# Substitutions in a minibinder against a Laroyevirus HTH DNA binding domain protein

A proline set in a helix was the most distinctive residue of the site on the target, an HTH DNA binding domain protein from Laroyevirus. The site also took in a strand near the target's N-terminus, and the 93-residue minibinder faced it with two helices, a loop and a strand.

Target sequence: MNAIAIPSIIVTKGTPQAVKLYGIIARELHFGNPAPARKELAEAMGFSRTKSVDSYVKELEDLGHLNVRRVHGQGARSIYSLAGR

Starting binder: SDDADVTPAELATEVSLMNHLLDVLGIELEDPKLQRRFVRMIRKAKRVKGEGVLIITPEPGGLTVKLIRIAPNGKRSEKEISLPARPRKKKHQ

Backbone model:
């Protein structure tokens, strides 16, 4: 199942790109991938630069609907979860 | 009652949201009348005063768009529409 469930606050306060990123991350979590690479997220968003993902991740974090556990080190990837707030 | 009060900028945002969601789901929604129905559901979701969730579910032959709301007084409501649509074309066959 690949339905998207989006809290109305994200629909209301999120930019359209942030809403799209929320949907992409929710889909990855649904398929058991809590740590998609930033490159994969950028590709799914149609961005040429991976840095463009970071601003929308921050937007979602600031809205309180995305938790990001940042891991550093070579090859490390952030771990995402959907917050129920 | 609020459709007439939508500014062009607000409409553009709602259309952009619809198109992004369709892109995530891999769905083409070609009919402008059906696009307007989806846009109106997004508009309703943006105007929820309490808690709400917009759920878009791919189906054989289309999609279902559902809005579940819980008003501040605790009253729960649902609105659901079914829209005929087809899968987005893939470049390989």
């Amino acid at each position: 199942m690949n339905a998207i469930a989006i809290p109305s606050i994200i629909v209301t306060k999120g930019t359209p790109q942030a809403v799209k990123l929320y949907g992409i991350i929710a889909r990855e979590l649904h398929f058991g991938n809590p740590a998609p690479a930033r490159k994969e997220l950028a590709e799914a968003m149609g961005f040429s630069r991976t840095k463009s993902v970071d601003s929308y991740v921050k937007e979602l974090e600031d809205l309180g609907h995305l938790n990001v556990r940042r891991v550093h080190g070579q090859g490390a990837r952030s771990i995402y979860s959907l917050a129920g707030r | 009652s609020d459709d007439a009060d939508v500014t062009p900028a607000e409409l553009a945002t709602e259309v952009s949201l619809m198109n992004h969601l369709l892109d995530v789901l891999g769905i083409e929604l070609e009919d402008p009348k059906l696009q307007r129905r989806f846009v109106r559901m997004i508009r309703k979701a943006k105007r929820v005063k309490g808690e709400g969730v917009l759920i878009i579910t791919p189906e054989p032959g289309g999609l279902t768009v559902k809005l579940i709301r819980i008003a501040p007084n605790g009253k729960r409501s649902e609105k659901e529409i079914s829209l005929p649509a087809r899968p987005r074309k893939k470049k390989h066959q």

All structures and outcomes described here were computed rather than measured. Each design made one substitution in the reference, meaning the best design up to that point.

Design 1. Ser16Asn changed a residue in the binder's first helix that rested against target Pro16. The sequence containing it was predicted to bind about as tightly as the reference, which was kept. Asparagine touched the same proline and found no new partner.

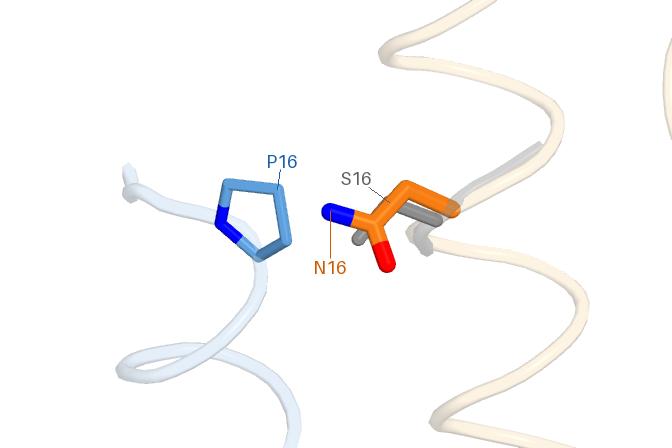
Binder Ser16Asn beside target Pro16, with the old side chain in gray, the new one in orange and the target in blue. The close-ups each come from a single predicted structure, whose polar contacts are dashed; the text counts only contacts that most of the models share.

Design 2. Lys46Arg replaced a lysine in the binder's second helix that lay against target Val11 and Thr12, its backbone hydrogen-bonded to Thr12. The predicted result was a large improvement in binding, and this design became the reference. Arginine kept those contacts and added hydrogen bonds to the backbone of Val11 and Thr12. Its guanidinium group, rich in hydrogen-bond donors, probably outweighed the packing lost at binder Thr13 and Ala45.

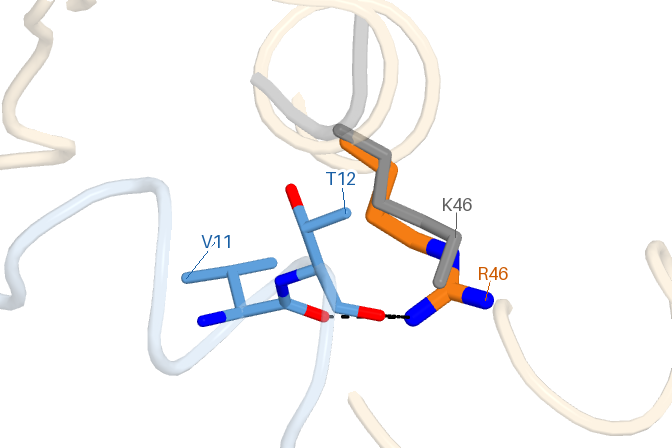
Binder Lys46Arg with target Val11 and Thr12.

Design 3. Ile55Trp altered a binder strand residue that touched target Ala5. The variant was modelled as the weaker binder and set aside. Tryptophan reached target Ala3 as well, but binder Val53 lost contact with target Ile6, suggesting that the bulky ring disturbed the paired strands.

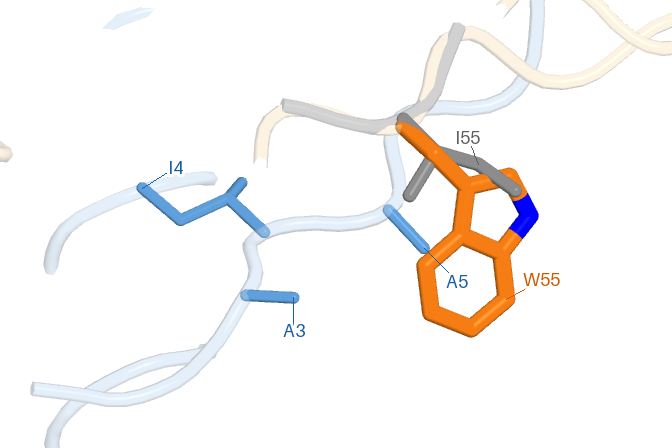
Binder Ile55Trp with target Ala3, Ile4 and Ala5.

Design 4. His20Leu replaced a histidine in the binder's first helix that leaned on target Pro16 and Lys20. This sequence was predicted to bind more loosely and was dropped. Leucine kept both neighbors and added target Gln17, while binder Leu21 lost target Val19 and binder Val24 gained target Ile24. A purely nonpolar side chain may have been a poor match for the nearby glutamine and lysine.

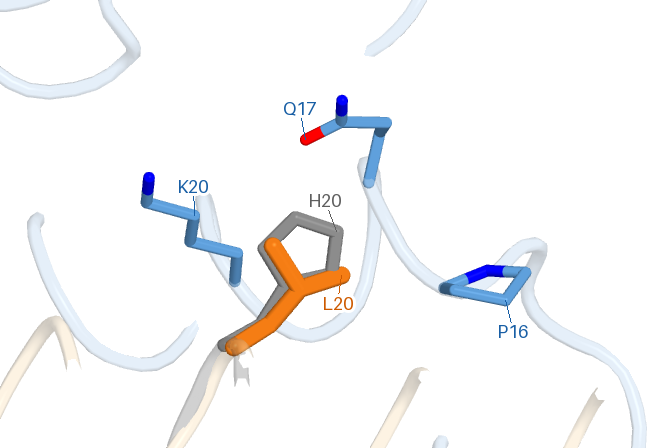
Binder His20Leu with target Pro16, Gln17 and Lys20.

Design 5. Val24Glu changed a first-helix valine that contacted target Ile4, Lys20 and Gly23, with its backbone hydrogen-bonded to target Arg27. A large loss of binding was predicted, so valine stayed. The variant could not be placed reliably on the target, plausibly because burying a carboxylate among nonpolar groups is costly.

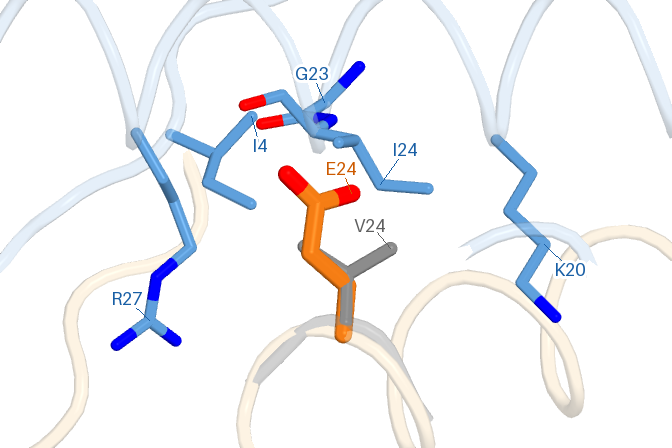
Binder Val24Glu, laid onto the reference pose, with target Ile4, Lys20, Gly23, Ile24 and Arg27.

Design 6. Lys33Ala shortened a second-helix residue that had no consistent contact with the target. The variant was computed to be neither clearly stronger nor weaker, and the reference stood. Alanine also lacked a steady partner, which probably explained the tolerance. Elsewhere, binder Ala45 gained a backbone hydrogen bond to target Thr12, and binder Val24 lost contact with target Lys20.

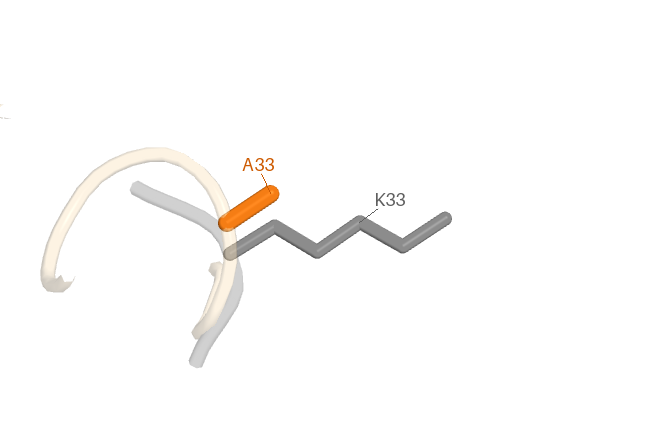
Binder Lys33Ala, with no target residue close enough to be drawn.

Design 7. Ala45Asn replaced a second-helix alanine that only grazed target Ser8, Val11 and Thr12. The sequence was predicted to bind more loosely and was not kept. Asparagine hydrogen-bonded to Ser8, pressed against Ser8 and Val11, and bonded through its backbone to Thr12. Binder Arg46, however, lost its hydrogen bonds to Thr12, so the larger residue may have gained contacts at its neighbor's expense.

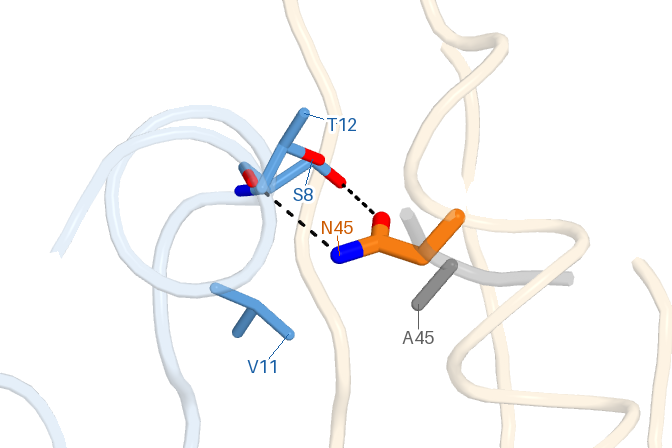
Binder Ala45Asn with target Ser8, Val11 and Thr12.

Design 8. Leu54Gly removed the side chain of a binder strand residue that paired, backbone to backbone, with target Ile6. The computed result was a large loss of binding, and leucine was retained. The pairing survived, but binder Arg46 lost its bond to the backbone of target Thr12. New contacts elsewhere, including a salt bridge from binder Glu51 to target Arg85, evidently did not compensate. Glycine probably removed useful hydrophobic bulk and loosened the strand.

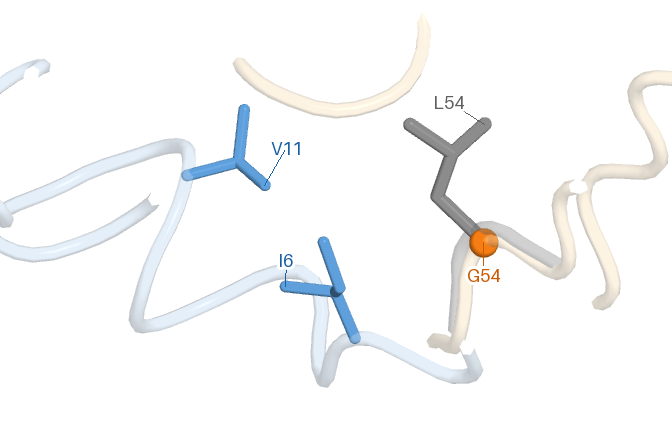
Binder Leu54Gly with target Ile6 and Val11.

Design 9. His20Gln returned to the binder histidine lying against target Pro16 and Lys20. In predicted strength the variant was about level with the reference, which remained in place. Glutamine preserved both contacts and hydrogen-bonded to target Gln17. Taken with the leucine result, this suggested that the position suited polar side chains, although an added hydrogen bond did not guarantee a gain.

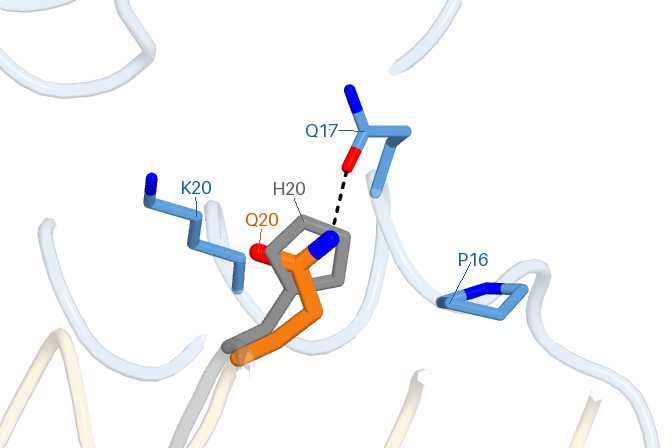
Binder His20Gln with target Pro16, Gln17 and Lys20.

Design 10. Ala45His put a ring where the binder's alanine had lightly brushed target Ser8, Val11 and Thr12. This sequence was expected to bind far more loosely and was discarded. No dependable model of the complex emerged. Since asparagine had also fared worse, the space probably accommodated only a small side chain.

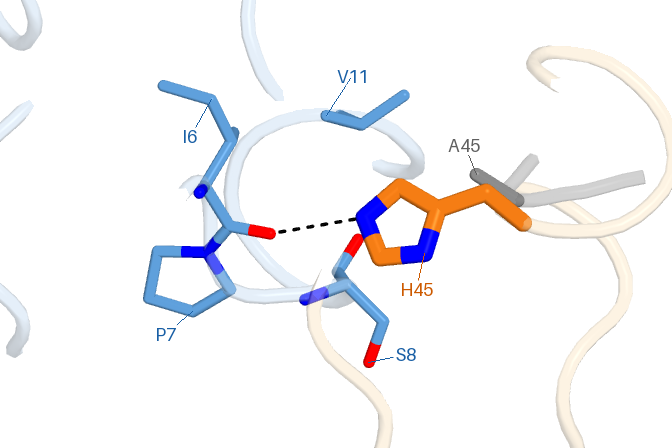
Binder Ala45His with target Ile6, Pro7, Ser8 and Val11.

Design 11. Leu21Val shortened a first-helix residue nestled against target Ile6 and Val19. The prediction was a steep fall in binding, leaving the reference unchanged. Valine scarcely reached Ile6, and binder Val24 lost contact with target Lys20. Though still hydrophobic, the side chain seemed too short to fill the space.

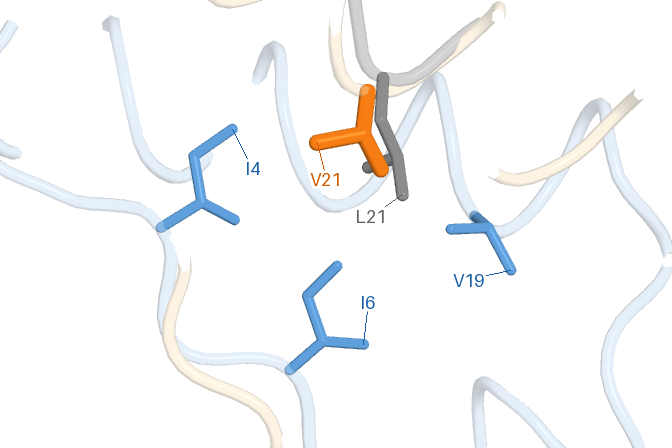
Binder Leu21Val with target Ile4, Ile6 and Val19.

Design 12. Leu21Tyr exchanged the same leucine, in contact with target Ile6 and Val19, for an aromatic residue. The variant was modelled as much the weaker binder and was set aside. Its position on the target was uncertain. Tyrosine was probably too large or too polar, and the valine and tyrosine results together pointed to a close fit around leucine.

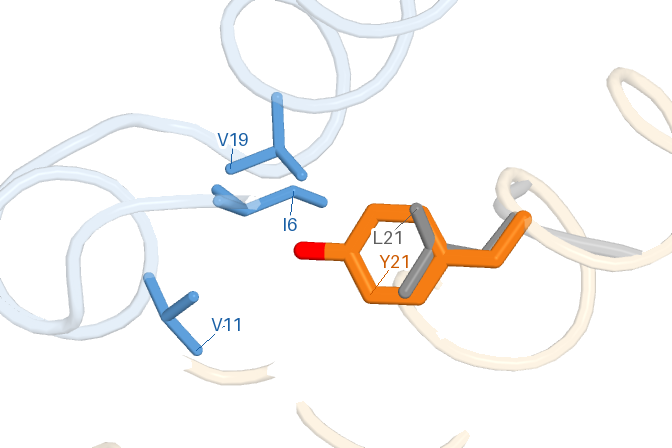
Binder Leu21Tyr, laid onto the reference pose, with target Ile6, Val11 and Val19.

Design 13. Val53Tyr changed a binder strand residue that touched target Ala5 and Ile6. The sequence containing it was predicted to bind more tightly and became the reference, with Arg46 retained. Tyrosine lay against target Pro7 instead, and binder Ala45 gained a backbone hydrogen bond to target Thr12. Aromatic rings often stack favorably on proline, a likely source of the gain.

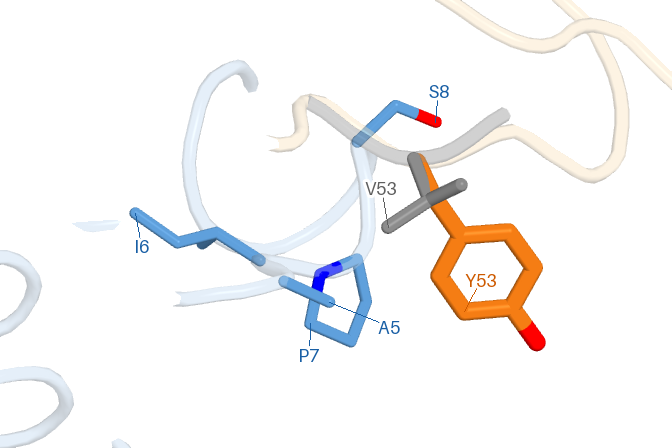
Binder Val53Tyr with target Ala5, Ile6, Pro7 and Ser8.

Design 14. Leu54Lys replaced the binder leucine that paired with the backbone of target Ile6 and, in this reference, also touched target Val11. A large loss of binding was computed, so the substitution was not carried forward. The complex could not be modelled with confidence. Like glycine, the charged lysine presumably failed to supply hydrophobic packing beside Val11.

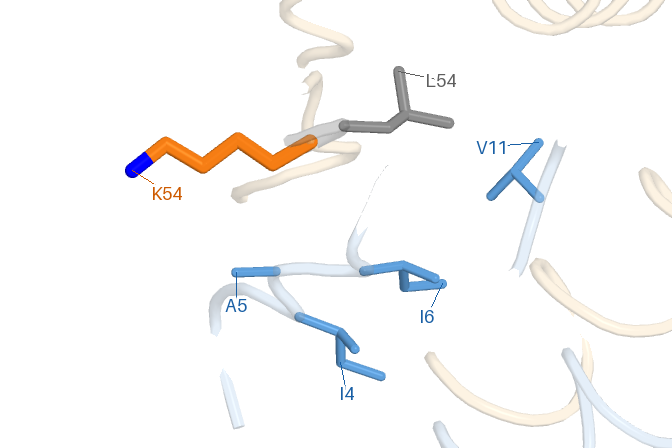
Binder Leu54Lys with target Ile4, Ala5, Ile6 and Val11.

Design 15. Val24Ser altered the binder valine that met target Ile4, Lys20 and Gly23 and bonded through its backbone to target Arg27. The variant was predicted to be far weaker and was dropped. Serine kept only the Lys20 contact, while binder Leu21 lost target Ile6 and binder Ala45 lost its bond to target Thr12. As with glutamate, a polar group appeared unsuited to this patch.

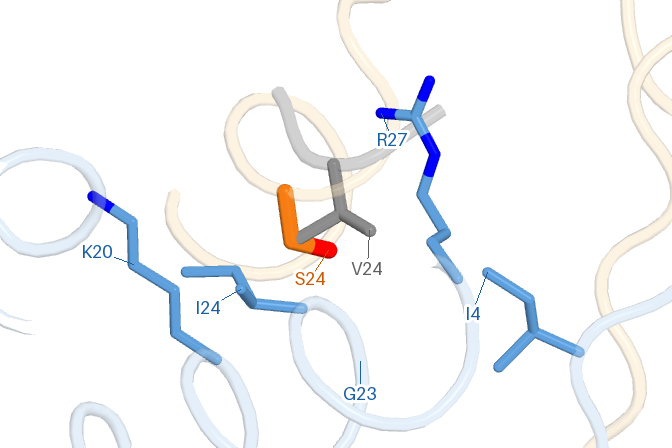
Binder Val24Ser with target Ile4, Lys20, Gly23, Ile24 and Arg27.

Design 16. Ile56Leu moved the side-chain branch point of a binder strand residue whose backbone paired with target Ile4. This sequence was predicted to bind more tightly and became the reference. The pairing persisted, binder Ala45 gained contact with target Val11, and binder Val24 lost contact with target Ile4. These shifts did not clearly explain the improvement.

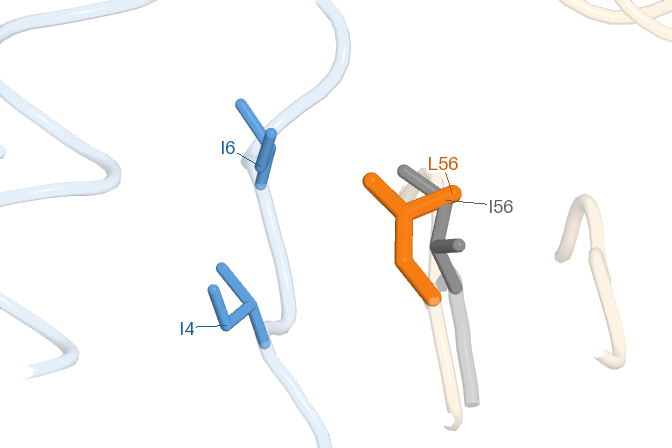
Binder Ile56Leu with target Ile4 and Ile6.

The best design overall combined Lys46Arg, Val53Tyr and Ile56Leu. Its interface was modelled with confidence, and its predicted binding was far better than that of the starting binder.

Final binder: SDDADVTPAELATEVSLMNHLLDVLGIELEDPKLQRRFVRMIRKARRVKGEGYLILTPEPGGLTVKLIRIAPNGKRSEKEISLPARPRKKKHQ

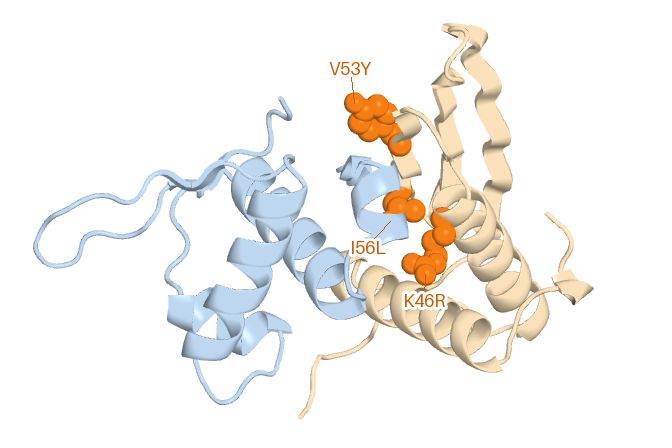
The whole final complex, with the target in pale blue, the binder in pale orange and the side chains that differ from the start as orange spheres.

Against this target, the predictions favored a binder strand paired through the backbone of positions 52, 54 and 56 with target Ser8, Ile6 and Ile4. Around it they favored well-fitted hydrophobic side chains: Leu21 against target Ile6 and Val19, Val24 against target Lys20 and Gly23, and Leu54 against target Val11. They preferred arginine at 46 to bond with the backbone of target Val11 and Thr12, tyrosine at 53 to meet target Pro7, and leucine over isoleucine at 56. Binder position 45 did best with alanine, and position 20 with polar histidine or glutamine, while 16 and 33 tolerated the substitutions tried.

The predictions argued against polar or charged residues at binder position 24, glycine or lysine at 54, a shorter or bulkier side chain at 21, added bulk at 45 or 55, and leucine at 20.